A tryptophan side chain, projecting from a β-strand beside a leucine and a histidine, marked the site addressed on the ribosomal silencing factor RsfS from a Rhodospirillaceae bacterium.

Target sequence: MSEILRDAALKVLDERKAENISLIDLSSCSALTDTMIVASGGSARQLGALSGYLRDAFSKLGHKGIRIEGLPQGDWVLVDAGDVIIHLFRPEVRNYYQIEEIWDKKESV

The starting minibinder had 77 residues: PSEEVEKIVKEVVEKYSHLPVEEIAKILEERLKGKVRVLIYPANGYLVVEVLSGGLRIFVIKTENNKPVEIKVLKPQ

The predicted pose of the binder on its target:
Amino acid sequence: MSEILRDAALKVLDERKAENISLIDLSSCSALTDTMIVASGGSARQLGALSGYLRDAFSKLGHKGIRIEGLPQGDWVLVDAGDVIIHLFRPEVRNYYQIEEIWDKKESV
Amino acid sequence: PSEEVEKIVKEVVEKYSHLPVEEIAKILEERLKGKVRVLIYPANGYLVVEVLSGGLRIFVIKTENNKPVEIKVLKPQ
Repeated sequence: MSEILRDAALKVLDERKAENISLIDLSSCSALTDTMIVASGGSARQLGALSGYLRDAFSKLGHKGIRIEGLPQGDWVLVDAGDVIIHLFRPEVRNYYQIEEIWDKKESV
Repeated sequence: PSEEVEKIVKEVVEKYSHLPVEEIAKILEERLKGKVRVLIYPANGYLVVEVLSGGLRIFVIKTENNKPVEIKVLKPQ
């Protein structure tokens, strides 16, 4: 269930000191993915490490077939677990793409 | 590859610009189905098209009165 994957991802991100964690509920508008998580890490090395910890946590839950994009560059890393996807940004990259304008929760319809 | 997907997104948005963005989203899903893994959803006055396979790209389609007015492409460097 996507809630189990979501909670496991949030635990990894918190324990590994990811910052600016945003959780976007897509369950009402997407049949493929229930939850999107956006988080920041201070360096490309940290983002690479976070993606590995996320994959390991999902694997321990029996979830295989995790896709990771954005390595080895590590400025913007996607971890795609199907029901849950995680975008990891360096803060300067998050600002450059104005991610808050697109994905931060505001009073949208 | 990625140029083909971008061409498809831009062509669909231009051709069907008279339709509500919900209908444009359905057309995009159909045209991209089987080519790439894609996630399409509305957010904060945008229609967002996330291409999750074959190189991460996000098309951010600004909407006004539920119609597309501008497309930006975001991708990792």

All structures and outcomes described here were computed, and no affinity was measured. In the starting model, four binder strands and their loops faced RsfS. Binder Leu56, Ile58, Leu74 and Pro76 gathered around that tryptophan, target Trp76, while binder Glu50 hydrogen-bonded to target His87 and binder Arg37 formed a salt bridge with target Asp80. A script chose the mutations, all in the binder, and applied each set to the parent, meaning the best design up to that point.

## Design 1

The p.Glu50Trp, p.Leu56Tyr variant was predicted to bind far less tightly than the parent. Strand residue Glu50 had hydrogen-bonded to target His87, and loop residue Leu56 had rested against target Trp76, Leu78 and His87. Two aromatic rings may have crowded this area, but no reliable complex emerged to show it.

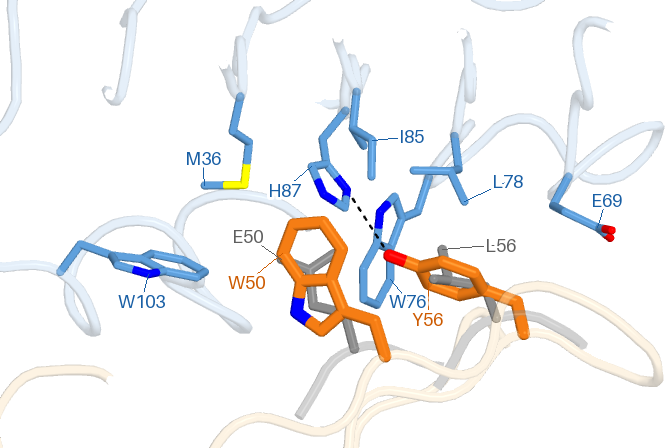
Mutations p.Leu56Tyr and p.Glu50Trp near target Trp76, Leu78 and His87, with old side chains gray, new ones orange and target residues blue. Here and below, any dashes link polar atoms that lie close in one sampled model; only those that persist from model to model count as bonds in the text.

## Design 2

With p.Glu50Asp and p.Leu52Tyr, the binder's modelled grip was far worse, and its placement was uncertain. Aspartate kept the charge of glutamate but was perhaps too short to reach target His87. Tyrosine added bulk where binder Leu52 had met target Leu78, so either mutation could have been responsible.

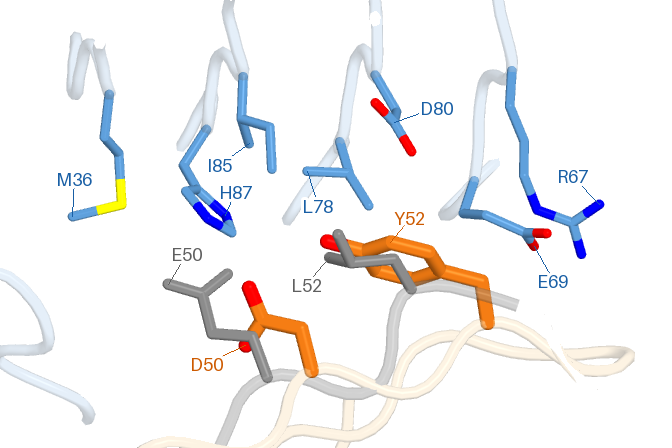
Mutations p.Leu52Tyr and p.Glu50Asp near target Leu78, Ile85 and His87.

## Design 3

The predictions rated p.Tyr46Phe with p.Leu56Val neutral for binding, and the parent was retained. Without its hydroxyl, binder residue 46 lost the hydrogen bond to target Glu101 and only grazed it. Valine still lay against target Trp76 and Leu78, exchanging His87 for Glu69, which suggested that a smaller aliphatic group could serve here.

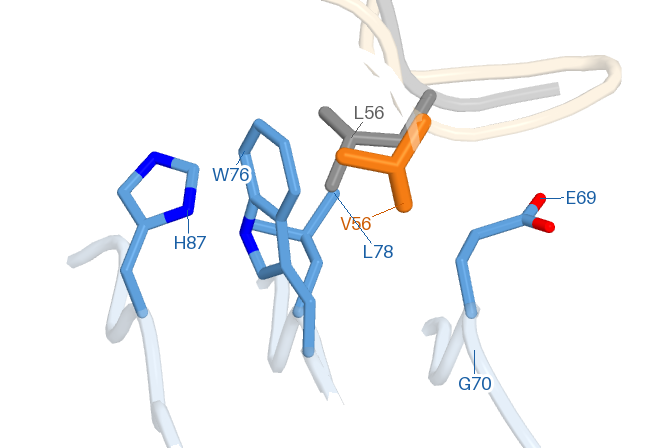
Mutation p.Leu56Val beside target Glu69, Trp76 and Leu78.

## Design 4

The p.Asn44Lys, p.Leu56Met variant was expected to bind more tightly, and it became the parent. Binder Asn44 had hydrogen-bonded to the backbone of target Ile102 and Asp104, whereas lysine leaned on target Lys105. Methionine kept leucine's contacts with target Trp76 and Leu78 and reached Glu69 in place of His87. The backbone of binder Gly54 and Met56 now hydrogen-bonded to target Glu69, so a better-seated loop may have helped, although neither mutation was tested alone.

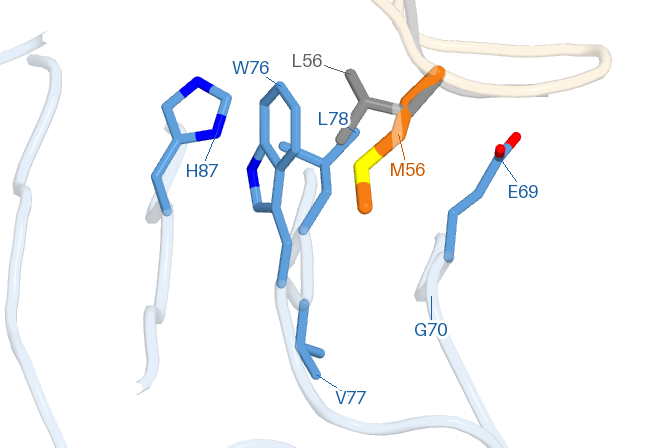
Mutation p.Leu56Met among target Glu69, Trp76, Leu78 and His87.

## Design 5

With p.Glu50Lys, p.Leu74Tyr and p.Gln77Asn, the computed grip was far weaker, and no dependable arrangement was found. Lysine reversed the charge facing target His87, while tyrosine enlarged a strand residue that had fitted against target Trp76, Tyr97 and Ile99. Binder Gln77 had only brushed the target, making its replacement a less likely cause.

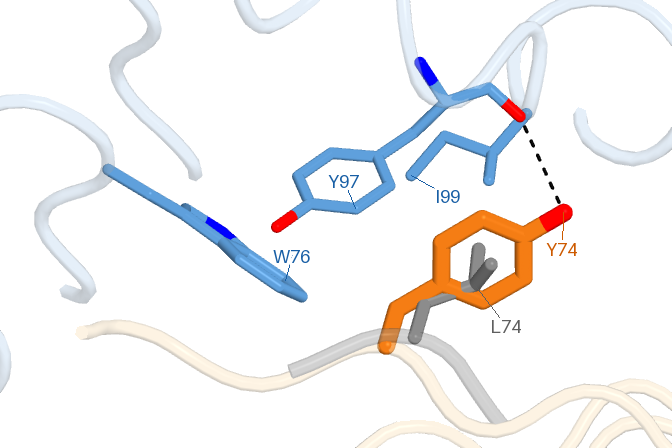
Mutation p.Leu74Tyr near target Trp76, Tyr97 and Ile99.

## Design 6

The combination of p.Arg37Gln, p.Glu50Leu and p.Leu74Met counted as a heavy loss for predicted binding. Glutamine could not preserve the salt bridge to target Asp80, nor leucine the hydrogen bond to target His87, while methionine altered a hydrophobic neighbour of target Trp76. Lost polar pairing was a plausible cause, but the binder could not be placed with confidence.

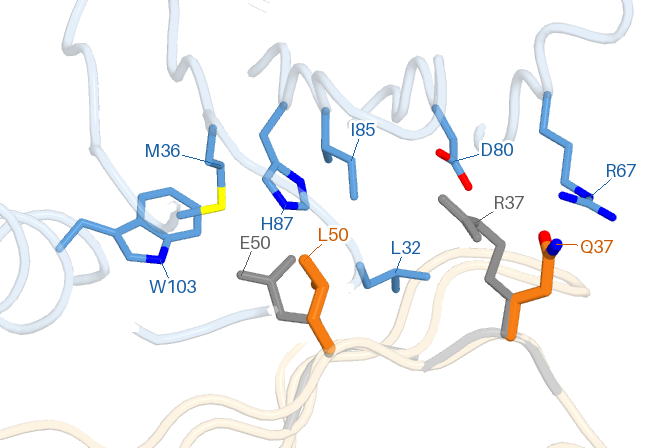
Mutations p.Arg37Gln and p.Glu50Leu, laid onto the parent's pose, near target Arg67, Asp80 and His87.

## Design 7

The p.Ala43Arg, p.Lys44Pro variant was predicted to bind less tightly than the parent. Binder residue 43 left target Lys106 to lie against Trp103 and hydrogen-bond to its backbone, while residue 44 moved from target Lys105 to Lys106. Binder Leu39, Pro42 and Tyr46 lost contacts as others formed, suggesting that the loop, stiffened by proline, had rearranged unfavourably.

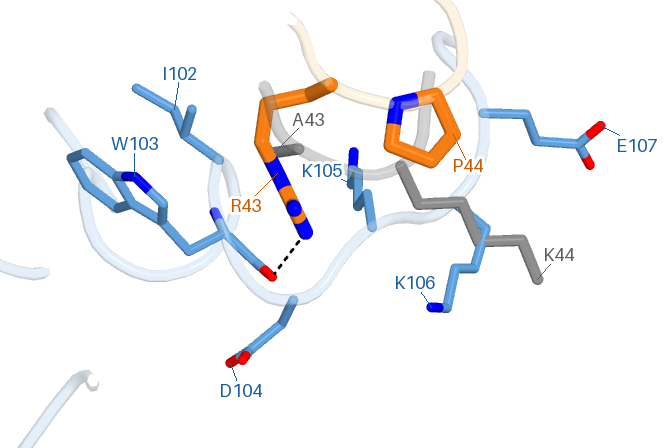
Mutations p.Ala43Arg and p.Lys44Pro alongside target Trp103, Lys105 and Lys106.

## Design 8

With p.Leu39Val, p.Ile58Leu and p.Leu74His, the binder was modelled to grip far less well. Binder Leu39 had nestled against target Leu26, Leu32 and Thr33, but the shorter valine only skimmed that region. Histidine kept target Tyr97 but lost Trp76 and Ile99, whereas the new Leu58 touched both. Thinner hydrophobic packing at two separate patches probably contributed.

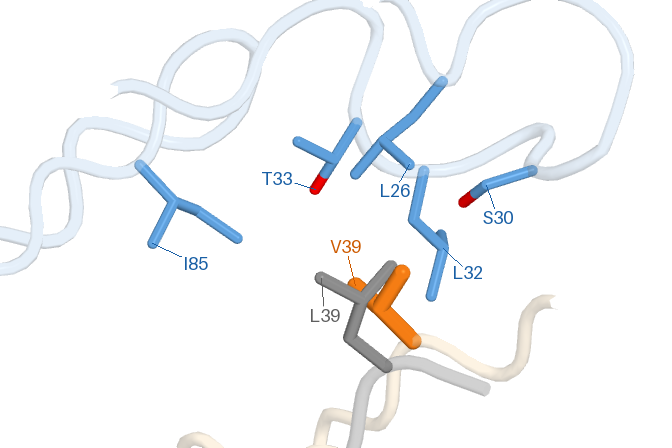
Mutation p.Leu39Val facing target Leu26, Leu32 and Thr33.

## Design 9

Together, p.Pro42Arg, p.Ala43Val and p.Met56Phe amounted to a loss in computed binding. Arginine gave up proline's contact with target Cys29, and valine traded target Lys106 for a glancing approach to Ile102. Phenylalanine retained methionine's packing partners but not its backbone hydrogen bond to target Glu69. Both loops had changed, so the cost could not be assigned to either.

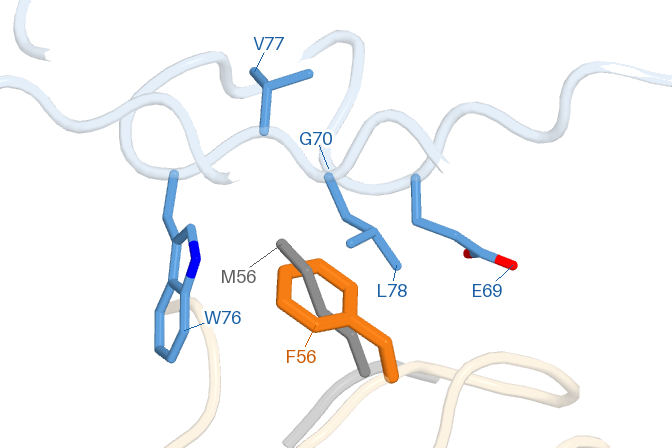
Mutation p.Met56Phe beside target Glu69, Trp76 and Leu78.

## Design 10

The p.Pro42Trp, p.Leu52Tyr, p.Lys72Trp variant was expected to bind much less tightly. Neither tryptophan found a lasting partner, whereas proline had touched target Cys29 and lysine had grazed target Tyr97. Binder Tyr52 kept target Leu78 but lost Ile85. Its presence in design 2 as well hinted at a poor fit for the ring, without isolating it.

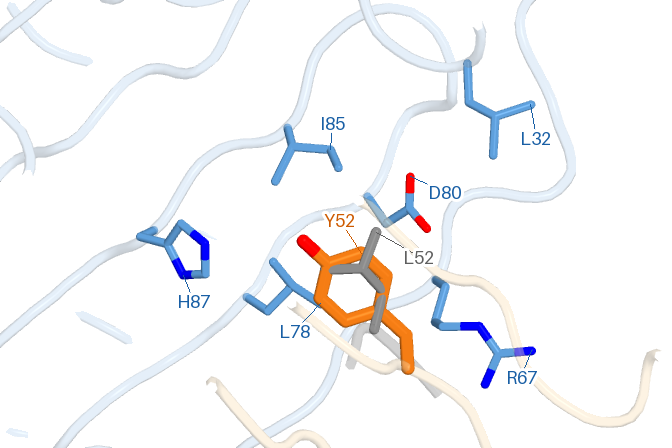
Mutation p.Leu52Tyr near target Arg67, Leu78 and Ile85.

## Design 11

With p.Val38Phe and p.Gly54Glu, the predicted grip was about the same, and neither mutation was carried forward. Binder residue 38 remained at the margin of target Leu32. Residue 54 kept its hydrogen bond to target Glu69 despite the added like charge, presumably because that bond used the binder's backbone.

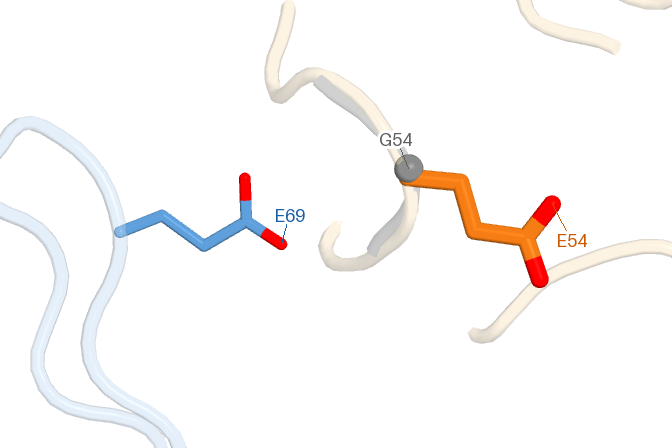
Mutation p.Gly54Glu next to target Glu69.

## Design 12

The calculations made p.Tyr41Arg, p.Lys44Gln and p.Leu52Gln a major setback for binding and yielded no trustworthy complex. Binder Tyr41 had contacted target Leu26, Trp103 and Lys106, with a hydrogen bond to Trp103. Binder Lys44 had met target Lys105, and binder Leu52 had covered target Leu78 and Ile85. Strongly polar replacements probably suited the hydrophobic parts of these surfaces poorly.

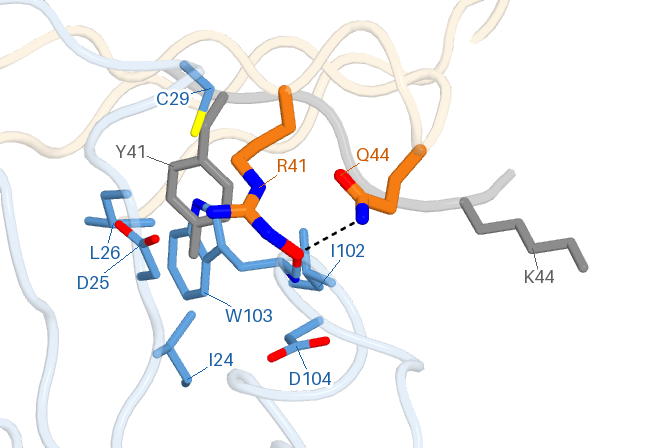
Mutations p.Tyr41Arg and p.Lys44Gln near target Leu26, Ile102 and Trp103.

## Design 13

The p.Val38Lys, p.Ser53Ala variant was computed to bind far less tightly. Binder residue 38 scarcely reached target Leu32 before or after, and residue 53 lost only a faint contact with target Glu69. These local changes did not explain so large an effect, although interactions elsewhere disappeared, including the backbone bond from binder Met56 to target Glu69.

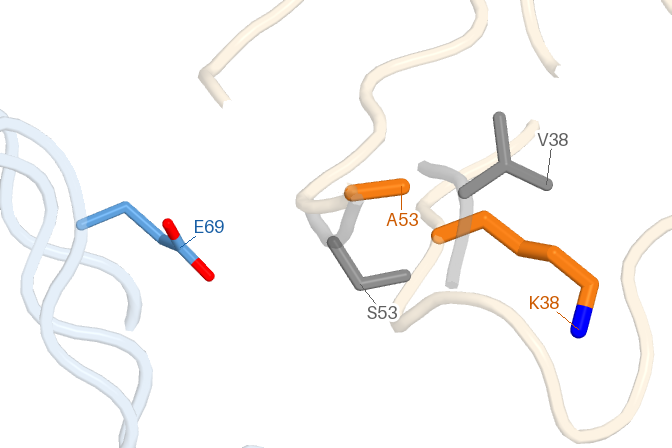
Mutations p.Val38Lys and p.Ser53Ala, shown with target Glu69.

## Design 14

With p.Tyr41Gln and p.Gln77Leu, the binder was predicted to hold the target less well. Glutamine still touched target Trp103 but lost tyrosine's hydrogen bond to it, along with the contacts to target Leu26 and Lys106. The binder's terminal residue stayed peripheral to target Tyr96 and Tyr97, making loss of the aromatic ring the likelier explanation.

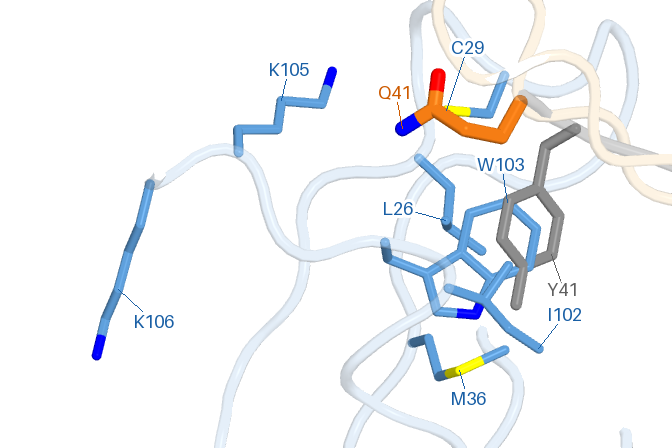
Mutation p.Tyr41Gln among target Leu26, Trp103 and Lys106.

## Design 15

The pairing of p.Ile58Trp and p.Lys75Leu was a loss for modelled binding. Isoleucine had touched target Trp76, and tryptophan additionally reached His87, Ile99 and Trp103. Binder residue 75 kept its backbone bond to target Tyr97. However, binder Gly54 and Met56 lost their bonds to target Glu69, suggesting that the large ring had displaced the neighbouring loop.

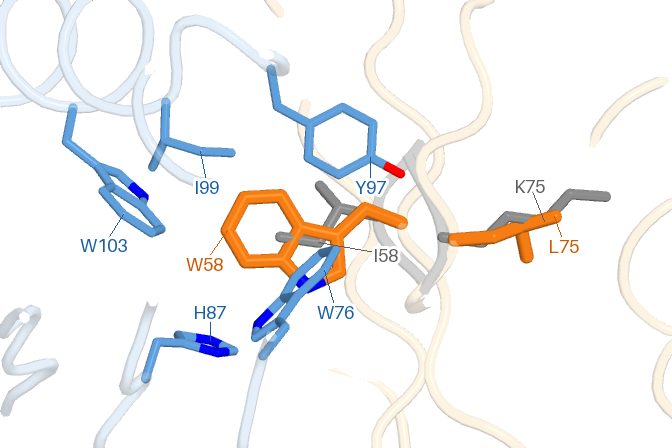
Mutations p.Ile58Trp and p.Lys75Leu near target Trp76, Tyr97 and Trp103.

## Design 16

The p.Val48Leu, p.Glu50Phe, p.Pro76Phe variant was expected to bind far more weakly, and its position on RsfS was unresolved. Binder Phe50 lacked a polar group to keep the hydrogen bond to target His87. The other mutations added bulk where binder Val48 had approached target Ile102 and binder Pro76 had rested on target Trp76, so crowding was also possible.

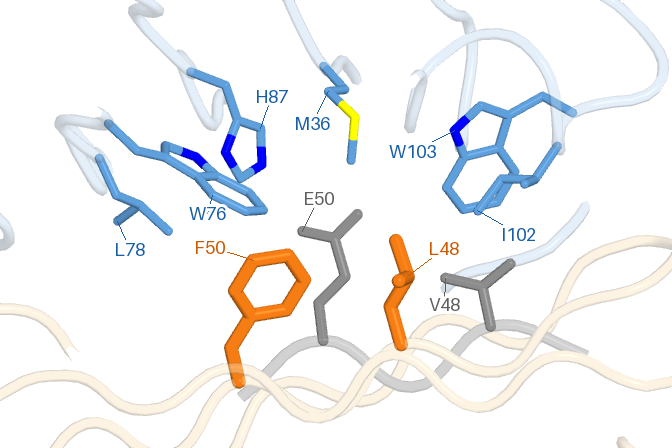
Mutations p.Glu50Phe and p.Val48Leu near target His87, Ile102 and Trp103.

## Design 17

With p.Gly55Lys and p.Ile58Phe, the computed grip weakened. Phenylalanine extended beyond target Trp76 to His87 and Trp103, yet binder residues 54, 55 and 56 all lost their backbone bonds to target Glu69. As in design 15, an aromatic residue at 58 may have unseated the loop, though replacing a flexible glycine could also have done so.

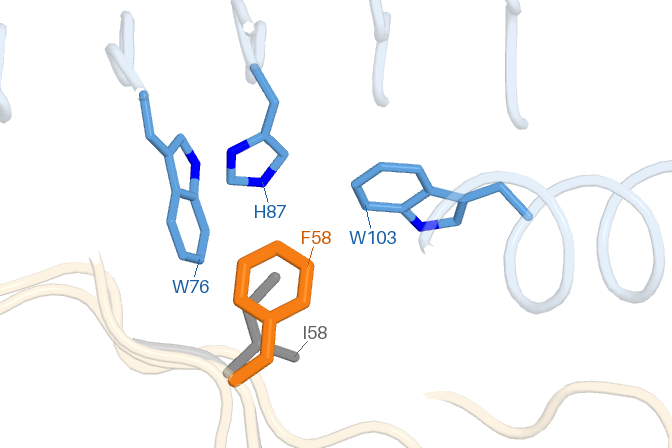
Mutation p.Ile58Phe against target Trp76, His87 and Trp103.

## Design 18

The set of p.Tyr46Val, p.Glu50Tyr and p.Met56Ile was a gain for predicted binding and was kept. Binder Tyr50 preserved the hydrogen bond to target His87 while adding packing against Leu78, Ile85 and His87. Isoleucine retained methionine's packing partners without its backbone bond to target Glu69, and valine gave up target Lys105, only brushing Ile102. Binder Val51 also gained a backbone bond to target Arg67. Tyrosine's combination of ring and hydroxyl offered a plausible explanation, although its contribution was not isolated.

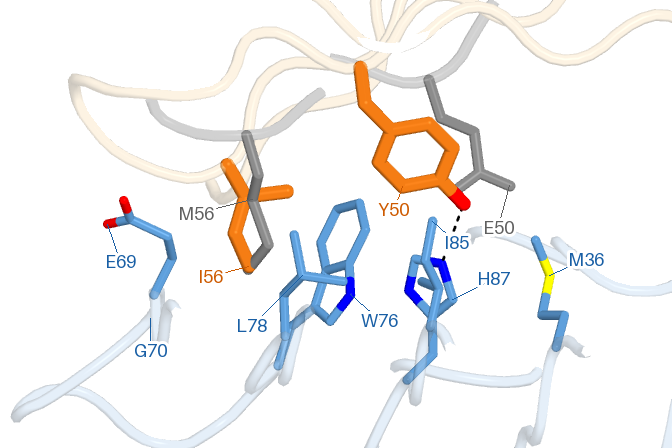
Mutations p.Met56Ile and p.Glu50Tyr facing target Trp76, Leu78, Ile85 and His87.

## The resulting interface

Design 18 was the best overall and was predicted to bind far better than the starting binder, from which it differed by p.Asn44Lys, p.Tyr46Val, p.Glu50Tyr and p.Leu56Ile.

Final sequence: PSEEVEKIVKEVVEKYSHLPVEEIAKILEERLKGKVRVLIYPAKGVLVVYVLSGGIRIFVIKTENNKPVEIKVLKPQ

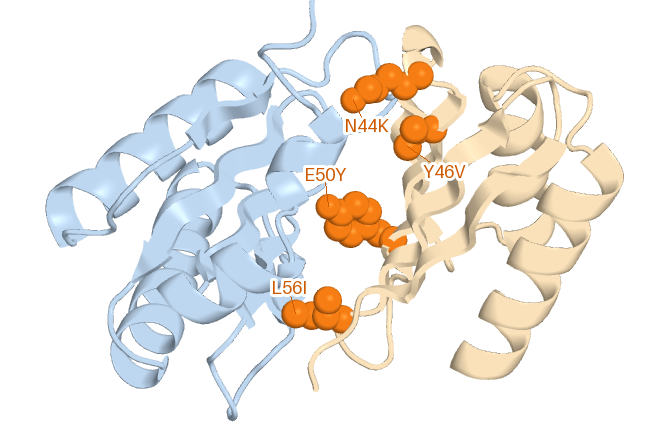
The whole final complex, with the target pale blue, the binder pale orange and the side chains that differ from the start as orange spheres.

At binder position 50, the predictions favoured a side chain able to reach and hydrogen-bond to target His87: glutamate, or tyrosine, which also covered target Leu78 and Ile85. Designs with tryptophan, aspartate, lysine, leucine or phenylalanine there all lacked a reliable complex, though each carried other mutations.

Around target Trp76, the favoured designs had aliphatic residues at binder positions 56, 58 and 74, with proline at 76. They also kept binder Leu39, Tyr41 and Val48, which finally lay against target Trp103, and binder Val60 against target Ile102. Polar anchors framed this hydrophobic surface: binder Arg37 paired with target Asp80, and the binder backbone bonded to target Cys29 through Ile40, to Arg67 through Val51 and Leu52, to Glu69 through Gly55, and to Tyr97 through Lys75.

With the caveat that no mutation was tried alone, the predictions argued against aromatic bulk at binder positions 52, 56 and 58, a shortened side chain at 39, strongly polar replacements at 41 or 52, and large residues in place of Pro42. They favoured added packing where the hydrogen bond to target His87 survived and the binder loop stayed seated on target Glu69.